A tyrosine near the start of a MafI family immunity protein sits at the heart of a largely helical binding site. That protein is our target, and the binder is a 121-residue nanobody.

Target sequence: MERYVYLRSLITALLEDSPLTREEVIEDVRHLMSVGEEELAFYTMCSWLYEDALSITSSYYKRLVFAADELGTPESIRKLDELIEG

Starting nanobody: DVQLVESGGGLVQAGGSLRLSCAASGFSFDSDVLYWGRQAPGKGREWVSFIIVEFEIIAYASSVKGRFTISRDNAKNTLYLQMNNLKPEDTALYYCAKMESFRRGQGGDSWGQGTQVTVSS

The two are predicted to dock like this:
Amino acid sequence: MERYVYLRSLITALLEDSPLTREEVIEDVRHLMSVGEEELAFYTMCSWLYEDALSITSSYYKRLVFAADELGTPESIRKLDELIEG
Amino acid sequence: DVQLVESGGGLVQAGGSLRLSCAASGFSFDSDVLYWGRQAPGKGREWVSFIIVEFEIIAYASSVKGRFTISRDNAKNTLYLQMNNLKPEDTALYYCAKMESFRRGQGGDSWGQGTQVTVSS
Repeated sequence: MERYVYLRSLITALLEDSPLTREEVIEDVRHLMSVGEEELAFYTMCSWLYEDALSITSSYYKRLVFAADELGTPESIRKLDELIEG
Repeated sequence: DVQLVESGGGLVQAGGSLRLSCAASGFSFDSDVLYWGRQAPGKGREWVSFIIVEFEIIAYASSVKGRFTISRDNAKNTLYLQMNNLKPEDTALYYCAKMESFRRGQGGDSWGQGTQVTVSS
């Protein structure tokens, strides 16, 4: 499976499962993926989780850590462990 | 040895359903990306669906989303693809495959011989 197909599909699955509700943010992330900016798409998604202080499960956080490792961008998930609700 | 053996293909009318199975051996389901792909005559290979069991991540190609469902039975080391509302354009050789996640390395993909699905109009 091609790397860009895999990464785009991985980020899309995480976006669909995310607590994001701002339609403009969701569309921005999808647009960035459509133009080959998968790293920026993932960073943008994670940044808005933090800026809006959206609660996430420990399971979802582990999925974000996995995706960051696959992309090679560990900085994208910095401080997102603060969003985990018990 | 890694082995992937597909079954469950056949001839079905449009609108019908099939369930594909992939019996796997020689590796653990938990560590890798497991996926279904397909190849139609005269077309390149395309991915259909993948699962990453360790993190419960499932993804689908847009052409099959809502009609196909990937699942697994870890006790039987078996991957499934439930295909509903089949269309003639779904006609292809279907194969299951595994690939290493990029964090673990970039080994080549392993795949089975495939099982033929033919959807008549």

The tyrosine is the target's Tyr6, and all three of the nanobody's binding loops (CDR1, CDR2 and CDR3) touch it at the outset. Each round mutates the running best, initially the starting nanobody, and is compared with it. All structures and outcomes here are computed predictions, not measurements.

Should Phe50Leu + Phe55Asp + Ile57Lys go into affinity maturation?

Prediction: No, it seems to undermine binding severely. In the starting CDR2, Phe50 lies against the target's Met1, Tyr6, Ser9 and Leu10, Phe55 meets its Arg63 and Phe66, and Ile57 covers its Leu10, Arg63 and Phe66. The variant has no reliable pose. Two new charges on a greasy surface may be responsible, but this round cannot separate the mutations.

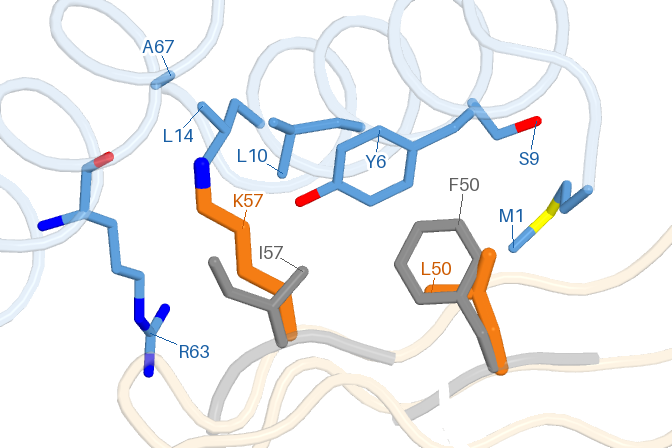
Phe50Leu and Ile57Lys overlaid on the earlier pose, with old side chains gray, new ones orange and target residues, including Tyr6, Leu10 and Arg63, blue. Only one of the repeated predictions is pictured each time, with dashes for its possible hydrogen bonds; the discussion ignores those that don't recur across predictions.

How would Met99Gly change the interaction with the target?

Prediction: It likely wouldn't change it. Met99 in CDR3 rests on the target's Met1 and Tyr6, whereas glycine holds no lasting contact. Other contacts come and go, and new ones from the binder's Phe102 to Met1 and Arg103 to Tyr6 may compensate.

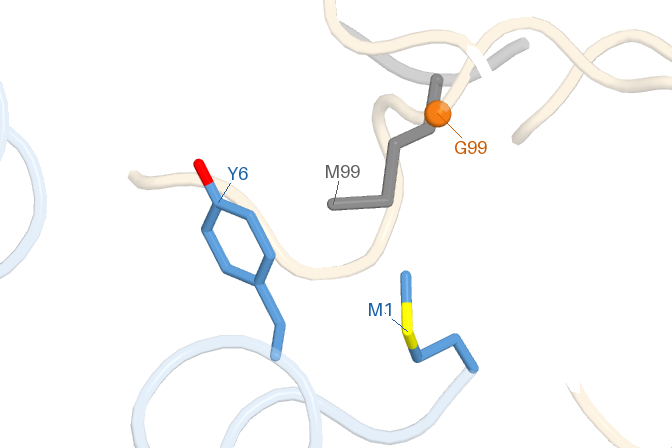
Met99Gly beside the target's Met1 and Tyr6.

What's the binding outcome of Ile52Tyr + Ser101Glu + Arg103Phe?

Prediction: A large reduction. Ile52 in CDR2 and Ser101 and Arg103 in CDR3 all touch the target's Phe66, and Arg103 also reaches its Asp69 and Glu70. The variant cannot be placed with confidence. Adding a negative charge and removing a positive one near those acids could hurt, as could the tyrosine's bulk.

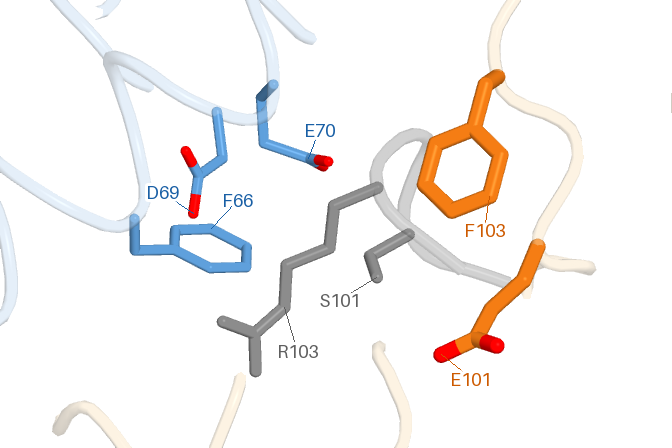
Arg103Phe and Ser101Glu overlaid on the earlier pose, near the target's Phe66, Asp69 and Glu70.

Is Asp109Tyr worth carrying forward?

Prediction: No, binding looks much weaker. Asp109 in CDR3 hydrogen-bonds to the backbone of the target's Met1, which tyrosine only grazes. The binder's Val33 and Tyr35 also lose their packing against the target, despite a new bond from Ser101 to the target's Glu70. A small acid probably suits this end of the target chain better than a large ring.

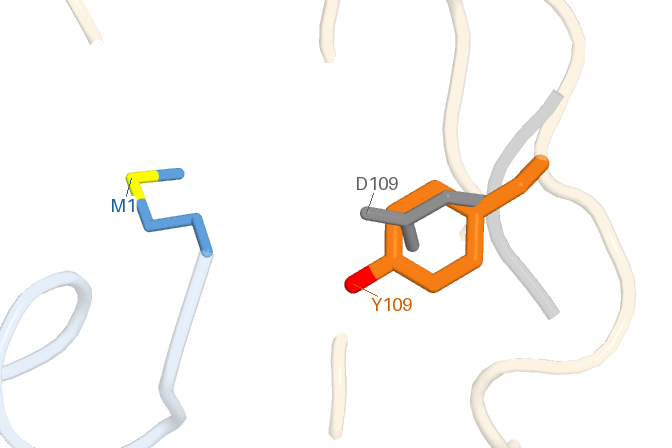
Asp109Tyr beside the target's Met1.

What would Phe50Thr + Ile57Asn + Arg103Tyr do to the interaction?

Prediction: It would weaken it greatly. No trustworthy pose emerges. Threonine and asparagine replace two hydrophobic CDR2 side chains that cover the target's Leu10, a plausible cost, though the CDR3 mutation may contribute too.

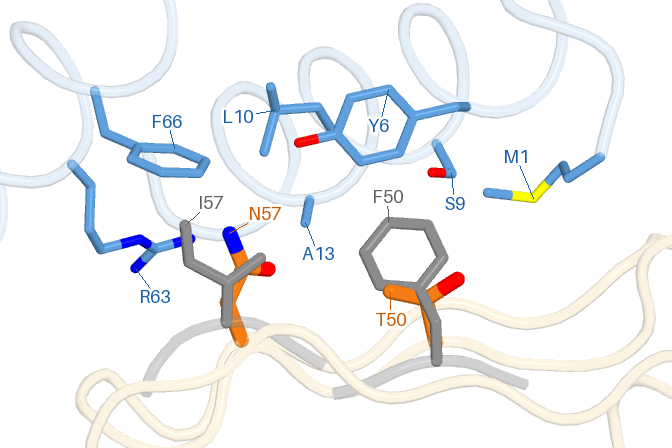
Ile57Asn and Phe50Thr with target residues including Tyr6, Leu10, Arg63 and Phe66.

How does binding fare with Ile57Asp?

Prediction: A steep drop. This mutation alone leaves the nanobody without a dependable pose. Aspartate might seem a good partner for the target's Arg63, but isoleucine also lies against Leu10 and Phe66 there, suggesting that the spot needs nonpolar packing.

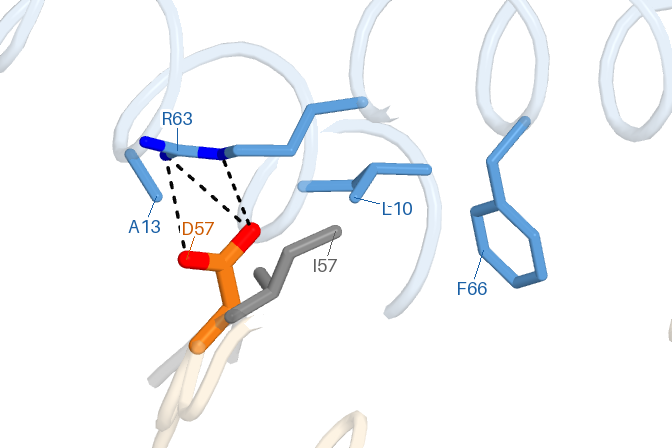
Ile57Asp among the target's Leu10, Ala13, Arg63 and Phe66.

Should Phe55Met join the design?

Prediction: No, it appears to reduce binding. Methionine contacts the target's Arg63 and Phe66, but this CDR2 position loses its backbone hydrogen bond to Arg63. The binder's Ile57, Ala59 and Ser101 also give up packing. A flexible side chain may hold the loop less well.

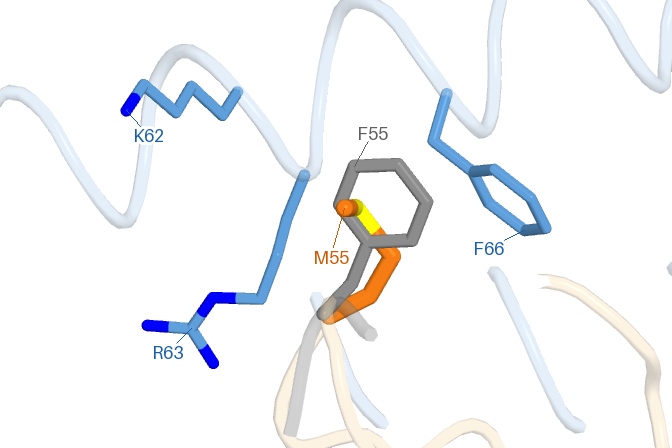
Phe55Met beside the target's Lys62, Arg63 and Phe66.

How would Phe55Val alter the interaction?

Prediction: It would strengthen it. Valine keeps the backbone hydrogen bond to the target's Arg63 and nestles against both Arg63 and Phe66, although the binder's Ile57 lets go of Phe66. Its compact, branched shape seems to suit this helix surface. The variant becomes the running best.

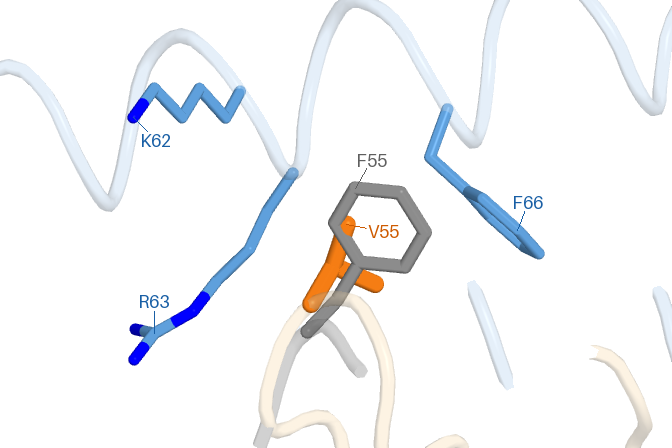
Phe55Val beside the target's Lys62, Arg63 and Phe66.

What does Phe102Gln mean for binding?

Prediction: No meaningful shift. Phe102 in CDR3 leans on the target's Arg3 and Tyr6, and its backbone bonds to Glu70. Glutamine makes no persistent contact, and the binder's Arg103 loses its hold on the target's Phe66 and Glu70. These contacts apparently matter little, and the running best keeps Phe102.

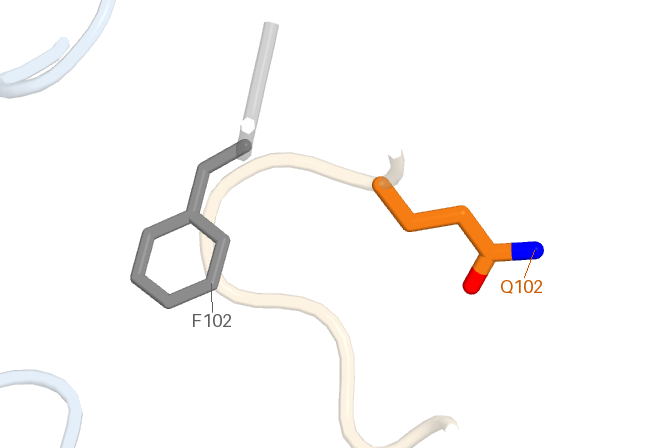
Phe102Gln, with the old binder overlaid on the new pose and no target residue near enough to draw.

Does Ile52Val + Glu56Asp + Met99Leu belong in affinity maturation?

Prediction: Yes, it seems to boost binding. In CDR2, Val52 keeps the target's Phe66 but leaves Tyr6, and Asp56 only skims Arg63, as glutamate does. In CDR3, Leu99 retains methionine's contacts with the target's Met1 and Tyr6. The binder's Ile57 gains the target's Leu14, while CDR3 loses contacts with Phe66 and Glu70. These shifts don't clearly explain the gain, and no single mutation can take credit. All three enter the running best.

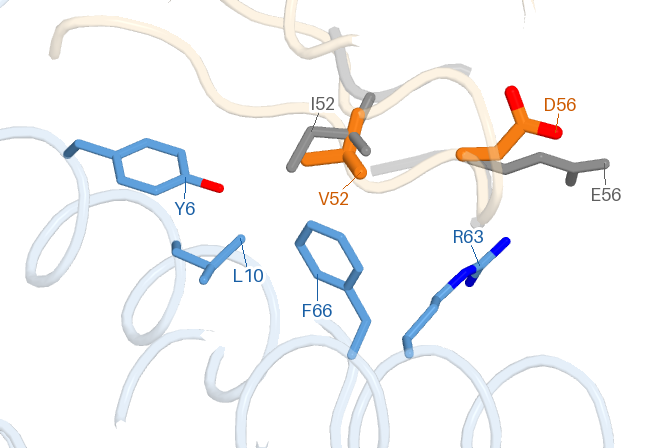
Ile52Val and Glu56Asp with the target's Tyr6, Leu10, Arg63 and Phe66.

How would Val55Ala affect the interaction?

Prediction: It would weaken it sharply. In the running best, Val55 touches the target's Lys62, Arg63 and Phe66. Alanine reaches only Phe66 and loses the backbone bond to Arg63, while the binder's Ile57 slips off Leu14. Methionine loses that bond too, whereas phenylalanine and valine keep it, so supporting it may be this position's key job.

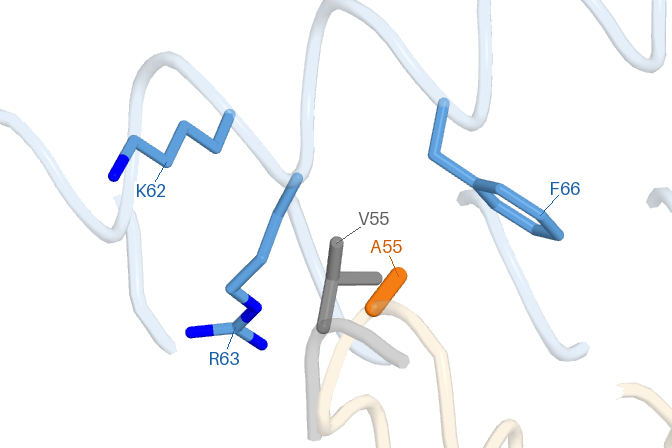
Val55Ala beside the target's Lys62, Arg63 and Phe66.

What's the outcome of Phe50Leu on its own?

Prediction: An improvement. Phenylalanine spans the target's Met1, Tyr6, Ser9 and Leu10, while leucine touches only Tyr6, and the binder's Ile57 loses Leu14. The contacts don't account for the gain. Leu50 joins the running best, which suggests that the charged mutations drive the first round's loss, although the background differs.

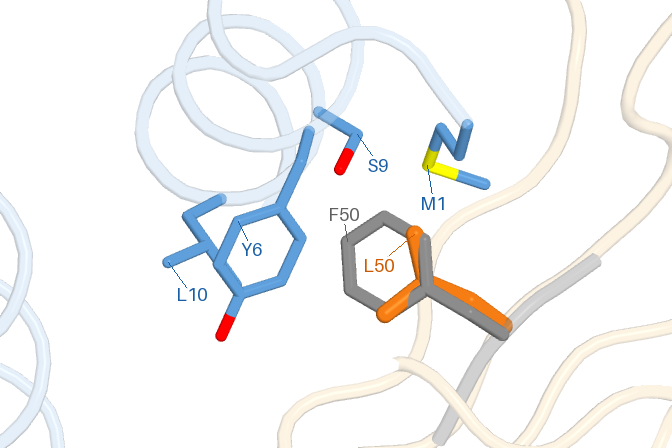
Phe50Leu with the target's Met1, Tyr6, Ser9 and Leu10.

Should Leu99Trp be taken forward?

Prediction: No, it seems to damage binding badly. Leu99 now rests on the target's Tyr6. Tryptophan meets Met1 instead, and the binder's Leu50 also loses Tyr6. Since glycine, methionine and leucine are all tolerated here, excess bulk is the likely problem.

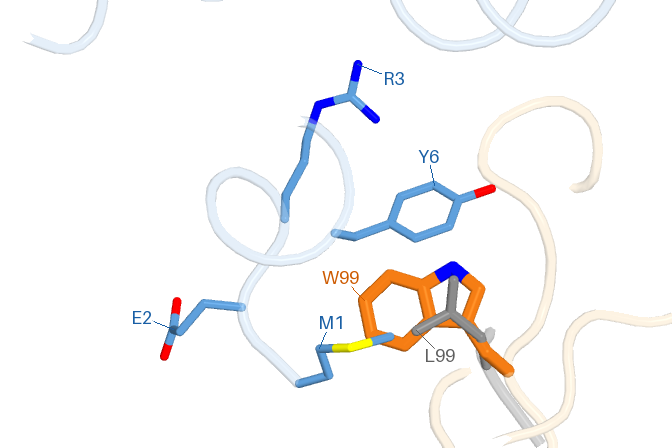
Leu99Trp with the target's Met1, Glu2, Arg3 and Tyr6.

How would the interaction respond to Val33Ile?

Prediction: It would probably stay much the same. Either side chain at this CDR1 position contacts the target's Tyr6. The binder's Arg103 picks up the target's Asp69 and Glu70, while Tyr35 loses its hydrogen bond to Met1, perhaps an even trade. Val33 stays.

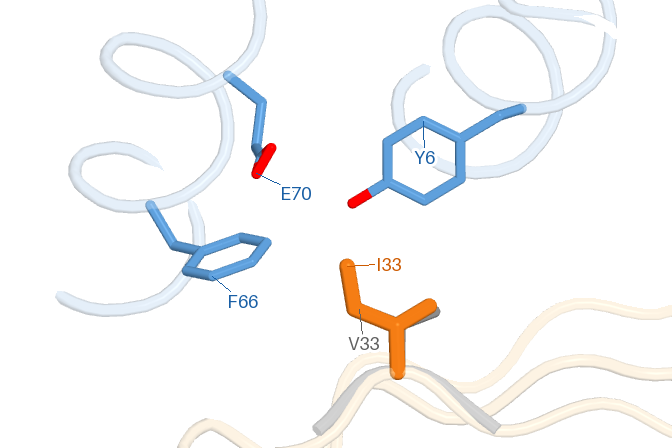
Val33Ile with the target's Tyr6, Phe66 and Glu70.

What happens to binding with Tyr35Leu?

Prediction: A reduction. Tyr35 in CDR1 presses against the target's Met1 and hydrogen-bonds to its backbone. Leucine, shorter and lacking a hydroxyl, hardly reaches it. The binder's Asp109 also loses its bond to Met1, and Leu99 leaves Tyr6, so tyrosine may help organize this corner.

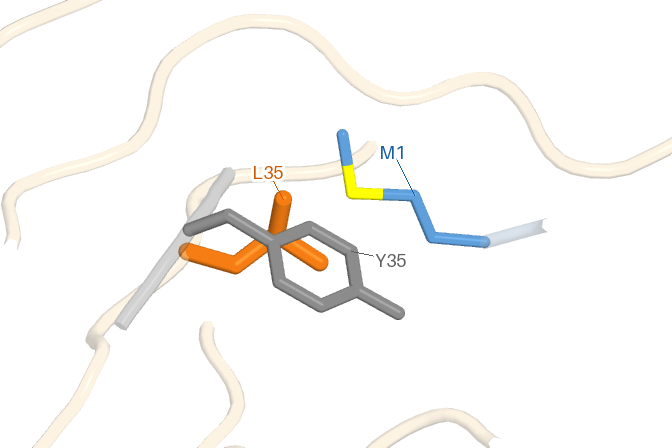
Tyr35Leu beside the target's Met1.

Should Phe102Ile go into the design?

Prediction: Optional, as binding seems unaffected. By now Phe102 only brushes the target's Arg3, and isoleucine does the same. The mutation is not kept.

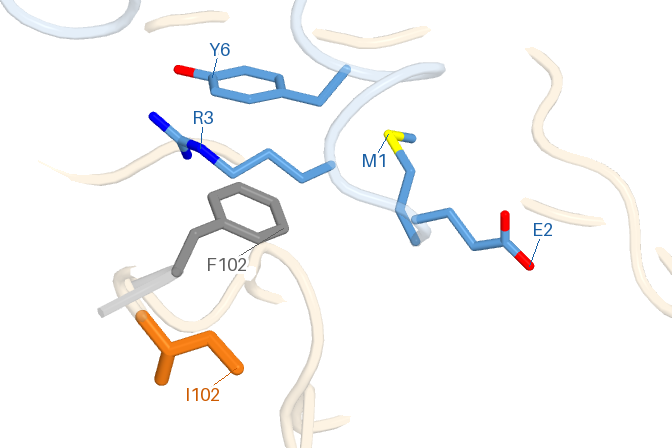
Phe102Ile with the target's Met1, Glu2, Arg3 and Tyr6.

How would Phe102Met change the interaction?

Prediction: It would likely make little difference. Methionine trades the faint touch on the target's Arg3 for no stable contact, again suggesting a peripheral position. The running best is unchanged.

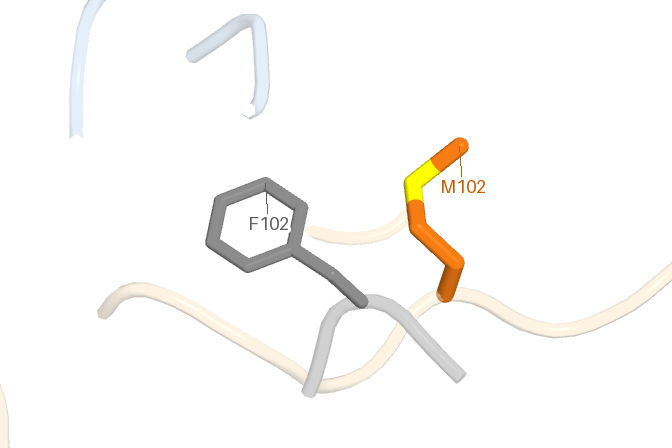
Phe102Met, with the old binder overlaid on the new pose and no target residue near enough to draw.

The best design overall carries Phe50Leu + Ile52Val + Phe55Val + Glu56Asp + Met99Leu. It is predicted to bind far better than the start, with a confidently modelled interface.

Final nanobody: DVQLVESGGGLVQAGGSLRLSCAASGFSFDSDVLYWGRQAPGKGREWVSLIVVEVDIIAYASSVKGRFTISRDNAKNTLYLQMNNLKPEDTALYYCAKLESFRRGQGGDSWGQGTQVTVSS

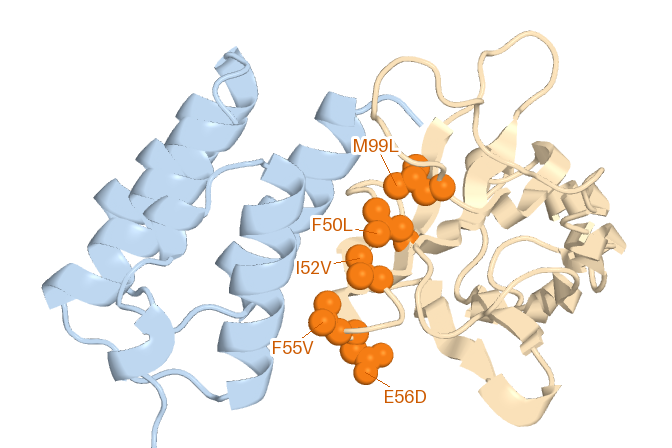
The final complex, with the target pale blue, the binder pale orange and side chains that differ from the start as orange spheres.

For this target, the predictions favor moderately sized hydrophobic side chains around its aromatic residues: the binder's Val33, Leu50 and Leu99 on Tyr6, and Val52 and Val55 on Phe66. Valine is the best residue tried at position 55, where it preserves the backbone bond to the target's Arg63, and Ile57 supplies nonpolar cover for the target's Leu10 and Arg63.

They also favor keeping the binder's Tyr35 and Asp109 as hydrogen-bond partners for the backbone of the target's Met1. The framework's Trp47, against the target's first helix, and Lys65, salt-bridged to its Glu16, are present at start and finish but untested. Binder position 102 is forgiving. The things to avoid are an acid at 57, alanine or methionine at 55, a bulky ring at 99 or 109, and removing the polar groups that hold Met1.